The binder in this tutorial covers a surface made mostly of loops, with a short stretch of helix, on a head decoration protein from Negativicutes. The binder is an antibody Fv with a heavy chain (HC) and a light chain (LC). Every structure and binding effect described here is a computational prediction, and none has been measured.

Target sequence: MIRQTINGVQYDILLGGPETPVLTQNVMIASGENLKRGALMKKDTDKYSQVGTGDEAVAVLADDVDATSKDTMATVYIQGRFHREGLSVKSGDTVAAHEDELRKLGMYVTSIKK

Starting binder: VH: QVQLVQSGAEVKKPGASVKVSCKASGYDFLLHYMHWVRQAPGQGLEWMGETFPYTDYKTYNEKFKGKATMTRDTSTSTAYMELSSLRSEDTAVYYCTIDGNEEEETNYWGQGTLVTVSS VL: DIVMTQTPLSLSVTPGQPASISCRSSQSLVDSDGDTYLEWYLQKPGQSPKLLIYKASNRFSGVPDRFSGSGSGTGFTLKISRVEAEDVGVYYCFQGLQTPYTFGGGTKLEIK

Folding the sequences together gives this model.
């Protein structure tokens, strides 16, 4: 199948383009989390963790974070355009289930050029 | 040179499971969609689903949800398709394939894996 | 789901003569980028499918120039200007616009 050119073009796996500027916020990641850039994040009271089925996504993790041992500060995106291929959720969940709630907050999900 | 090498033919009884592998080489495994396509004997091609190996982002053809499970091992650049609760109608050749690009001299399909389900 | 309908189901062609295969989609295959996500594949006996045409009209690398694709929207045609013995097999159209991606039912090409 021919759907995109892979050679000779560098692109960000997560960031989907400048049409919607990114906005960031520093937040506390709950202890027990070990996450990669692009994790969809929920907020419980004042701490963030990765979304699972039925959770409400409110941000996108901007950088890898290891909060395994303790609550750890990290940067999240709260606005922007993001490739769905760069987003992640807990096992059993889907990115598609969160796209409408993200859109309402100014976070737009696109595809790596298809 | 891009290659997709699939595991060998399997003969299974109804109710069993099978896991077909597709080992990729010659390109960045994480950055291309992997697709699975099946072909029952004497029949046409059916798209089963795709995964993006970087995040394991997946889309299944609804027809195969619950039947097929796509996974991958990024350390070995290998994609897997597991078929559960096999029935005789699951007898088919299963192909892995990736998106090509406009400058490639060949397209990129695995050689196919025949899975036969019989009592 | 986008339904892909191929005609004819089979062709029997004298070597050196032209052949034409039609494919219709149940909805437009033109994306917002202006590209048409229609592909043609040939599956020779005992082989994996091989790409012939992508984006409706572009020949894939190494495909002979006697193969040509045309059409847009919902109607597409694959033409072989002079059929050769090596062209025997089953031809499939394919849409890559929206999931589930779908193939046409196939057209078997044989030599008379």
């Amino acid at each position: 199948m021919i759907r995109q050119t892979i050679n000779g073009v560098q692109y960000d796996i997560l960031l989907g383009g400048p049409e919607t500027p990114v906005l960031t916020q520093n937040v506390m990641i709950a202890s027990g989390e070990n996450l990669k850039r692009g994790a969809l994040m929920k907020k419980d009271t004042d701490k963030y963790s990765q979304v699972g089925t039925g959770d409400e996504a409110v941000a996108v993790l901007a950088d890898d974070v290891d909060a395994t041992s303790k609550d750890t500060m990290a940067t999240v995106y709260i606005q922007g355009r993001f490739h769905r291929e760069g987003l992640s959720v807990k096992s059993g969940d889907t990115v598609a289930a969160h796209e409408d709630e993200l859109r309402k907050l100014g976070m737009y999900v696109t595809s790596i050029k298809k | 040179q891009v290659q997709l090498v699939q595991s060998g033919a399997e003969v299974k009884k109804p109710g069993a499971s099978v896991k077909v592998s597709c080992k990729a080489s010659g390109y960045d495994f994480l950055l291309h969609y992997m697709h699975w396509v099946r072909q029952a004997p004497g029949q046409g091609l059916e798209w089963m689903g795709e995964t993006f190996p970087y995040t394991d982002y997946k889309t299944y053809n609804e027809k195969f949800k619950g039947k097929a499970t796509m996974t991958r091992d990024t350390s070995t650049s290998t994609a897997y398709m597991e078929l559960s609760s096999l029935r005789s109608e699951d007898t088919a050749v299963y192909y892995c394939t990736i998106d090509g690009n406009e400058e490639e001299e060949t397209n990129y399909w695995g050689q196919g894996t025949l899975v036969t389900v019989s009592s | 789901d986008i339904v892909m309908t191929q005609t004819p189901l089979s062709l029997s062609v004298t070597p050196g003569q032209p052949a034409s295969i039609s494919c219709r989609s149940s909805q437009s295959l033109v994306d917002s980028d202006g590209d048409t996500y229609l592909e043609w594949y040939l599956q020779k006996p005992g082989q994996s499918p091989k790409l012939l045409i992508y984006k409706a009209s572009n020949r894939f690398s190494g495909v002979p120039d006697r193969f040509s694709g045309s059409g847009s929207g919902t109607g597409f045609t694959l033409k072989i200007s002079r059929v050769e013995a090596e062209d025997v097999g089953v031809y499939y159209c394919f849409q890559g616009l929206q999931t589930p991606y779908t193939f046409g039912g196939g057209t078997k090409l044989e030599i008379k």

Residues are numbered sequentially along each chain. Binder residues carry HC or LC, and all others belong to the target. Each design is made from the best design so far and compared with it, and its edits carry forward only if it does better.

Does changing LC glycine 96 to phenylalanine, in CDR-L3, give a better binder than the starting design?

Prediction: Yes, it is the better binder. The glycine makes no steady contact, whereas the phenylalanine lies against the target's Met1 and Lys114, and its backbone hydrogen-bonds to Lys114. The ring probably fills empty space between these long, flexible side chains. The edit carries forward.

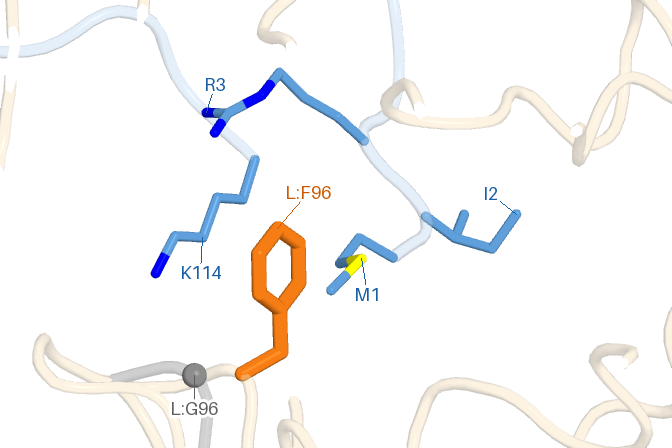
LC glycine 96 to phenylalanine near Met1 and Lys114, with the old side chain gray, the new one orange and target residues blue. These views use one predicted model apiece and draw its polar contacts as dashes; the text goes by what most predictions agree on, which may be fewer bonds.

Does pairing HC phenylalanine 52 to asparagine, in CDR-H2, with LC phenylalanine 96 to tyrosine compromise recognition of the target?

Prediction: Yes, recognition is severely compromised. Beforehand, HC Phe52 rests against Glu85 and Ile112, and LC Phe96 against Met1 and Lys114. Afterward, the binder cannot be placed reliably. Both edits make a nonpolar contact more polar, but this design cannot separate their effects.

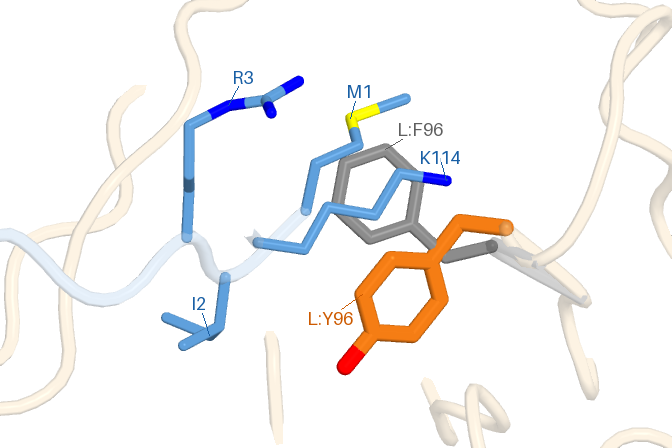
LC phenylalanine 96 to tyrosine, laid onto the earlier design's pose, near Met1 and Lys114.

How would you rate HC tyrosine 54 to arginine, in CDR-H2: does it help, hurt or make no difference?

Prediction: It hurts. The tyrosine sits against Ile13, which the arginine only grazes, and HC Phe52 loses touch with Ile112. New contacts with Thr5 and Arg3 do not make up for this. A flexible, charged side chain is probably a poor substitute for a ring beside isoleucine.

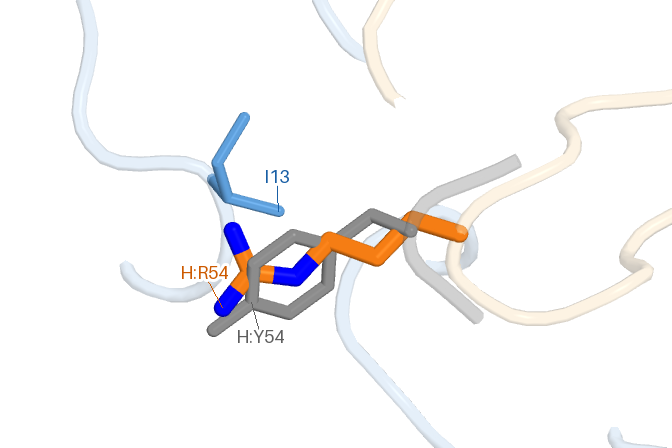
HC tyrosine 54 to arginine beside Ile13.

If we change HC threonine 55 to serine, also in CDR-H2, do we lose affinity?

Prediction: No, we gain it. Serine keeps the hydrogen bond to the Glu85 backbone but gives up threonine's close fit against Glu85, Gly86 and Leu87. Meanwhile, HC Tyr54 gains contact with Gly86, a hydrogen bond from its own backbone to Lys36, and another to the backbone of Arg37. Removing the methyl group may let the loop settle more favorably. The serine carries forward.

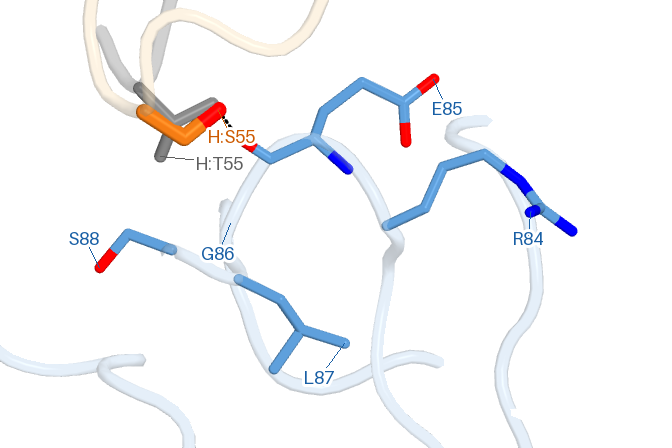
HC threonine 55 to serine beside the stretch from Arg84 to Ser88.

Is the version with LC tyrosine 101 to isoleucine, in CDR-L3, a better binder than the best design so far?

Prediction: No, it is a poorer binder. The tyrosine lies along Lys114 and hydrogen-bonds to it, while isoleucine has no polar group in its side chain and touches Met1 instead. LC Tyr37 also loses Lys114. New contacts with Lys113, including a salt bridge from HC Glu50, apparently cannot repay the weaker hold on the target's last residue.

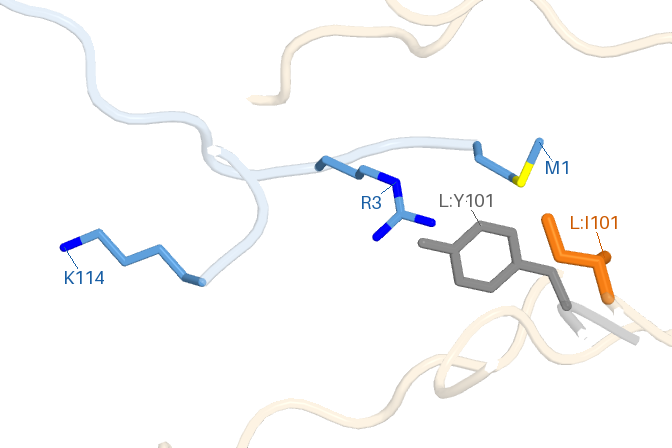
LC tyrosine 101 to isoleucine near Met1, Arg3 and Lys114.

Does HC phenylalanine 52 to serine compromise recognition of the target?

Prediction: Yes, recognition is severely compromised. With the ring that meets Glu85 and Ile112 gone, no dependable bound arrangement emerges. This edit stands alone, so it suggests that the position needs a large nonpolar surface. The earlier asparagine result fits that reading.

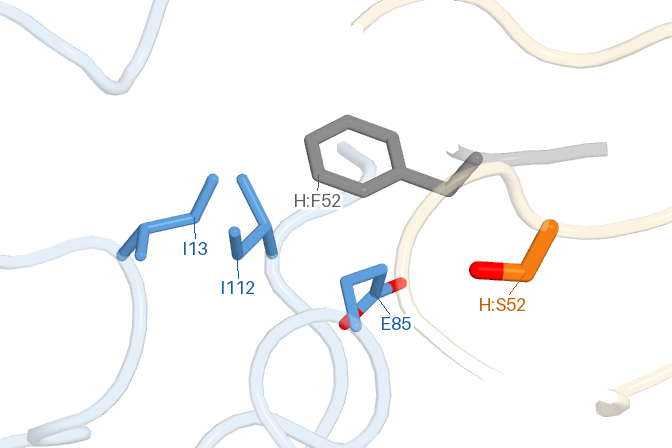
HC phenylalanine 52 to serine near Ile13, Glu85 and Ile112.

Taken together, do HC leucine 30 to glutamate and HC histidine 32 to arginine, both in CDR-H1, help, hurt or make no difference?

Prediction: They help. Neither original residue holds a steady contact, and the arginine makes none either, but the glutamate forms a salt bridge with Lys36. HC Tyr54 also settles against Lys36, and HC Glu103 hydrogen-bonds to Asn7. The new charge pair is a plausible explanation, although neither edit is tested alone. Both carry forward.

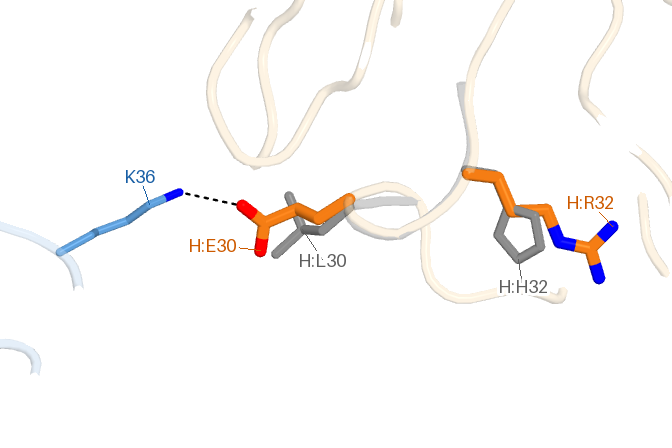
HC leucine 30 to glutamate and HC histidine 32 to arginine, with Lys36 drawn.

If we make HC tyrosine 54 to isoleucine along with LC tyrosine 101 to glycine, do we lose affinity?

Prediction: Yes, affinity falls sharply. HC Tyr54 by now touches Ile13, Lys36 and Gly86 and bonds to the Arg37 backbone, while LC Tyr101 holds Lys114. Without them, the model finds no convincing way to seat the binder. Each position has already suffered from a single edit, so both may contribute.

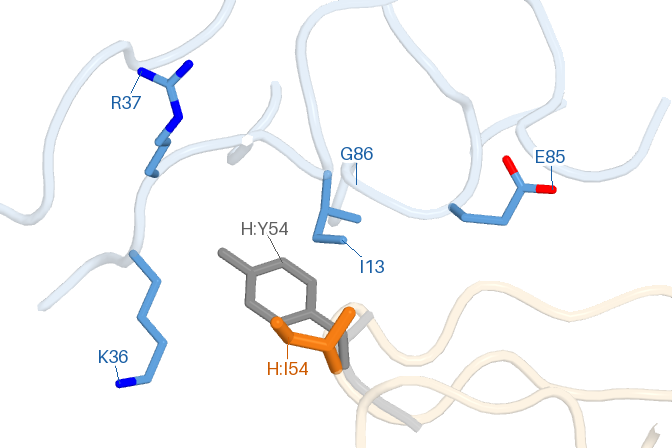
HC tyrosine 54 to isoleucine near Ile13, Lys36, Arg37 and Gly86.

Does LC serine 32 to aspartate, in CDR-L1, yield a better binder than the best design so far?

Prediction: No, they are on par. Neither side chain makes a steady contact, so the added charge seems to have no partner. The hydrogen bond from HC Glu103 to Asn7 disappears at no evident cost. The serine stays.

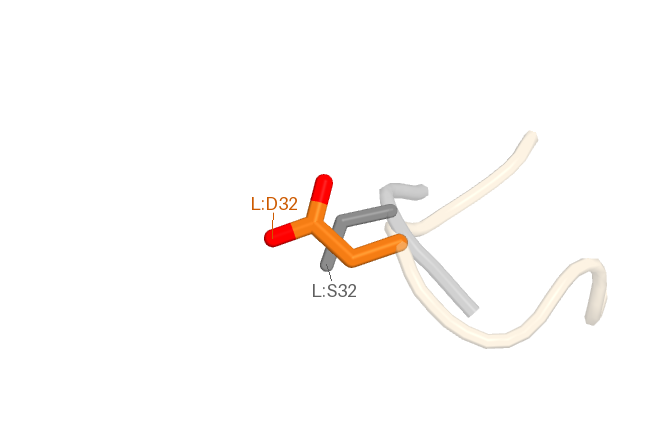
LC serine 32 to aspartate, with no target residue close enough to be drawn.

Does LC glutamate 39 to alanine, in CDR-L1, compromise recognition of the target?

Prediction: Yes, recognition is compromised. The glutamate touches Met1 and hydrogen-bonds to the backbone of Met1 and Ile2, whereas alanine keeps no steady contact. Heavy-chain contacts with Met1 and Arg3 fall away too, despite gains at Thr5, Lys113 and Lys114. The carboxylate probably helps pin the target's N-terminus in place.

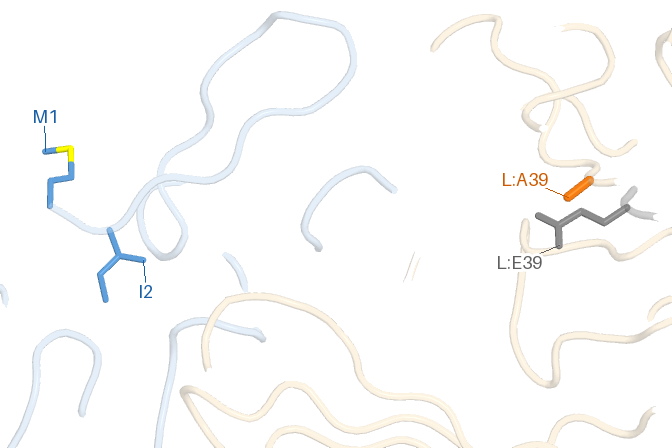
LC glutamate 39 to alanine beside Met1 and Ile2.

How would you rate LC glutamine 98 to glutamate, in CDR-L3: helpful, harmful or neutral?

Prediction: Neutral. An acid near Lys114 might seem attractive, but both side chains only brush it, and no salt bridge forms. The charge is probably too loosely placed to matter. The glutamine stays.

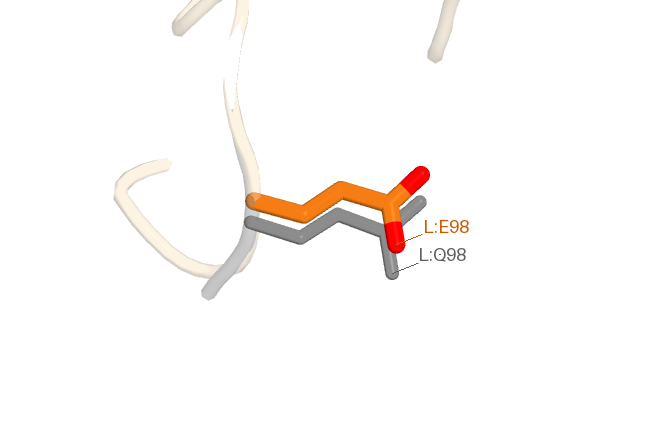
LC glutamine 98 to glutamate, with no target residue near enough to appear.

If we make HC asparagine 101 to aspartate and HC glutamate 105 to lysine, both in CDR-H3, do we lose affinity?

Prediction: No, affinity is kept at about the same level. The asparagine skims Ile2, Arg3 and Thr5, and the aspartate skims Ile2 and Arg3. HC position 105 has no steady contact with either charge, and HC Glu103 lets go of Asn7. Both edited positions look peripheral, and neither edit is retained.

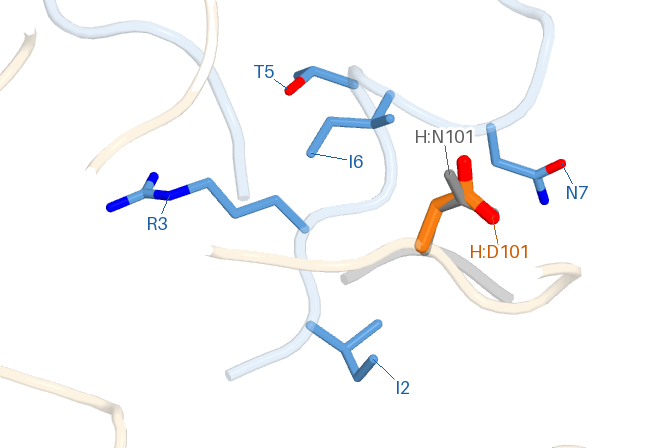
HC asparagine 101 to aspartate near Ile2, Arg3, Thr5 and Asn7.

Does combining HC asparagine 101 to aspartate with LC serine 32 to aspartate give a better binder than the best design so far?

Prediction: No, they are on par. HC Asp101 now hydrogen-bonds to Asn7 while HC Glu103 stops doing so, which may be an even trade. LC Asp32 again finds no partner. Added contacts from HC Arg32 to Ile6 and from LC Tyr37 to the Lys114 backbone bring no clear gain, and the edits are dropped.

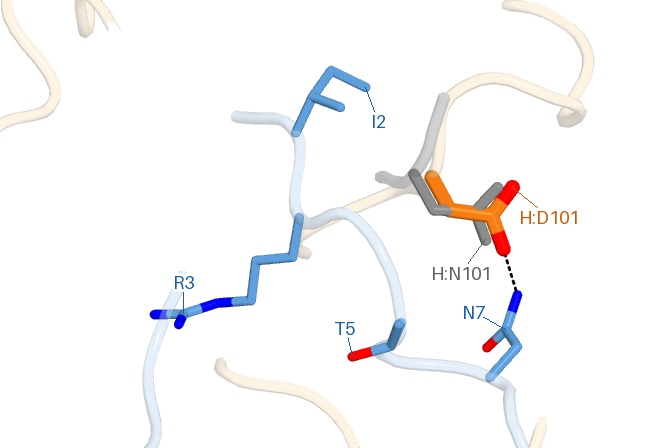
HC asparagine 101 to aspartate, with Ile2, Arg3, Thr5 and Asn7 drawn.

Does LC tyrosine 54 to phenylalanine, in the framework, compromise recognition of the target?

Prediction: No, recognition is essentially unaffected. Either ring rests against Ile2, so the hydroxyl appears dispensable here. Light-chain contacts with Lys113 and Lys114 appear, and the HC Glu103 bond to Asn7 goes. The tyrosine stays.

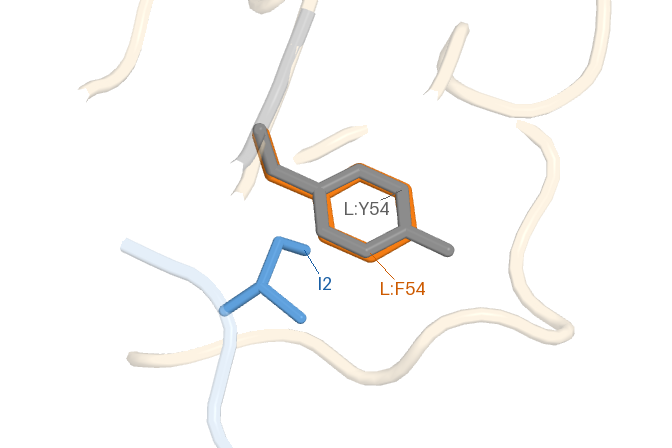
LC tyrosine 54 to phenylalanine beside Ile2.

On the other chain, does HC tyrosine 54 to phenylalanine help, hurt or make no difference?

Prediction: It hurts badly. The ring still meets Ile13 and Gly86, but the hydrogen bond to the Arg37 backbone and all contact with Lys36 are lost, as is the HC Glu103 bond to Asn7. Only a hydroxyl has been removed, which suggests that this group anchors the ring and the loop around it.

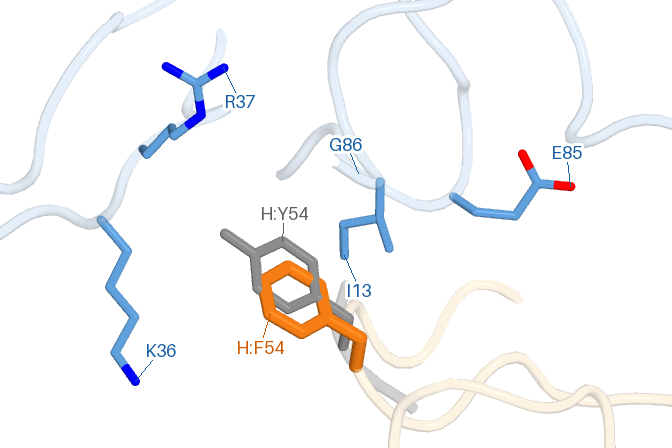
HC tyrosine 54 to phenylalanine near Ile13, Lys36, Arg37 and Gly86.

If we make HC histidine 35 to serine, in CDR-H1, and HC tyrosine 54 to glutamate, do we lose affinity?

Prediction: Yes, affinity falls steeply. The histidine lies against Met1, which serine hardly reaches. The glutamate abandons the tyrosine's partners and hydrogen-bonds to Tyr11 as the whole binder shifts. HC Glu50 gains a salt bridge with Arg3, but HC Glu30 loses its own with Lys36, and HC Leu31 moves from Ile13 to Tyr11. The cost cannot be divided between the edits.

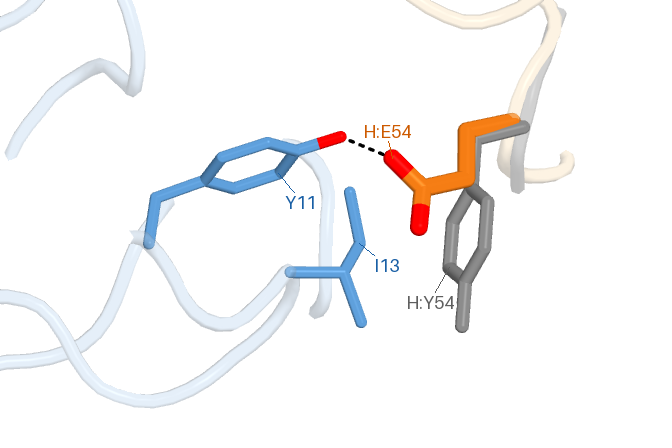
HC tyrosine 54 to glutamate, with the old binder laid onto the new pose, near Tyr11 and Ile13.

Is the version with HC tyrosine 54 to asparagine and LC lysine 55 to threonine, in CDR-L2, a better binder than the best design so far?

Prediction: No, it is a far poorer binder. Of the tyrosine's contacts, asparagine retains only a faint touch on Ile13, and threonine loses the lysine's hydrogen bond to Gln4. HC Phe52 also slips off Ile112. Losing the tyrosine could explain much of this, but the lysine edit is never tested alone.

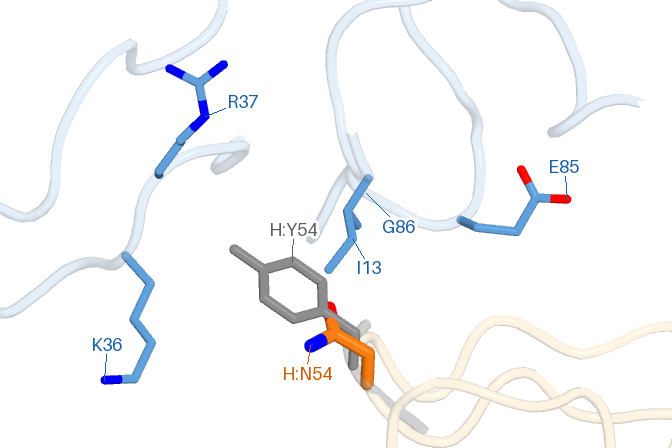
HC tyrosine 54 to asparagine near Ile13, Lys36, Arg37 and Gly86.

The best design overall carries LC glycine 96 to phenylalanine, HC threonine 55 to serine, HC leucine 30 to glutamate and HC histidine 32 to arginine. It is predicted to bind far better than the starting design, with moderate confidence in the modelled interface.

Final binder: VH: QVQLVQSGAEVKKPGASVKVSCKASGYDFELRYMHWVRQAPGQGLEWMGETFPYSDYKTYNEKFKGKATMTRDTSTSTAYMELSSLRSEDTAVYYCTIDGNEEEETNYWGQGTLVTVSS VL: DIVMTQTPLSLSVTPGQPASISCRSSQSLVDSDGDTYLEWYLQKPGQSPKLLIYKASNRFSGVPDRFSGSGSGTGFTLKISRVEAEDVGVYYCFQFLQTPYTFGGGTKLEIK

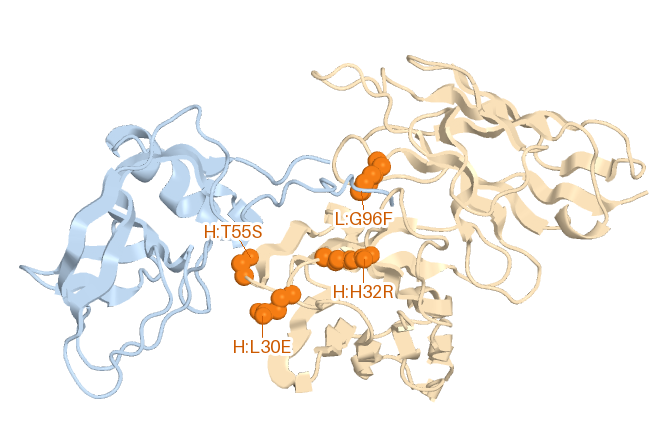
The whole final complex, with the target pale blue, the binder pale orange and side chains that differ from the start as orange spheres.

So what does this target want from a binder? The predictions favor a hold on both ends of its chain. LC Phe96 spans Met1 and Lys114, an acid at LC position 39 bonds to the N-terminal backbone, and LC Tyr101 offers Lys114 a ring and a hydrogen bond. Beside Ile2, tyrosine and phenylalanine serve about equally at LC position 54.

In CDR-H2, the predictions favor phenylalanine at HC position 52, against Ile13, Glu85 and Ile112, and tyrosine at HC position 54, where every replacement tried comes with weaker predicted binding. Serine is preferred to threonine at HC position 55. An acid at HC position 30 can pair with Lys36, though its benefit is seen only alongside HC Arg32.

The predictions argue against small polar side chains at HC position 52, giving up HC Tyr54 or LC Tyr101, and removing the acid at LC position 39. They show little reward for changing charges at the fringe, where the side chain has no firm partner on the target.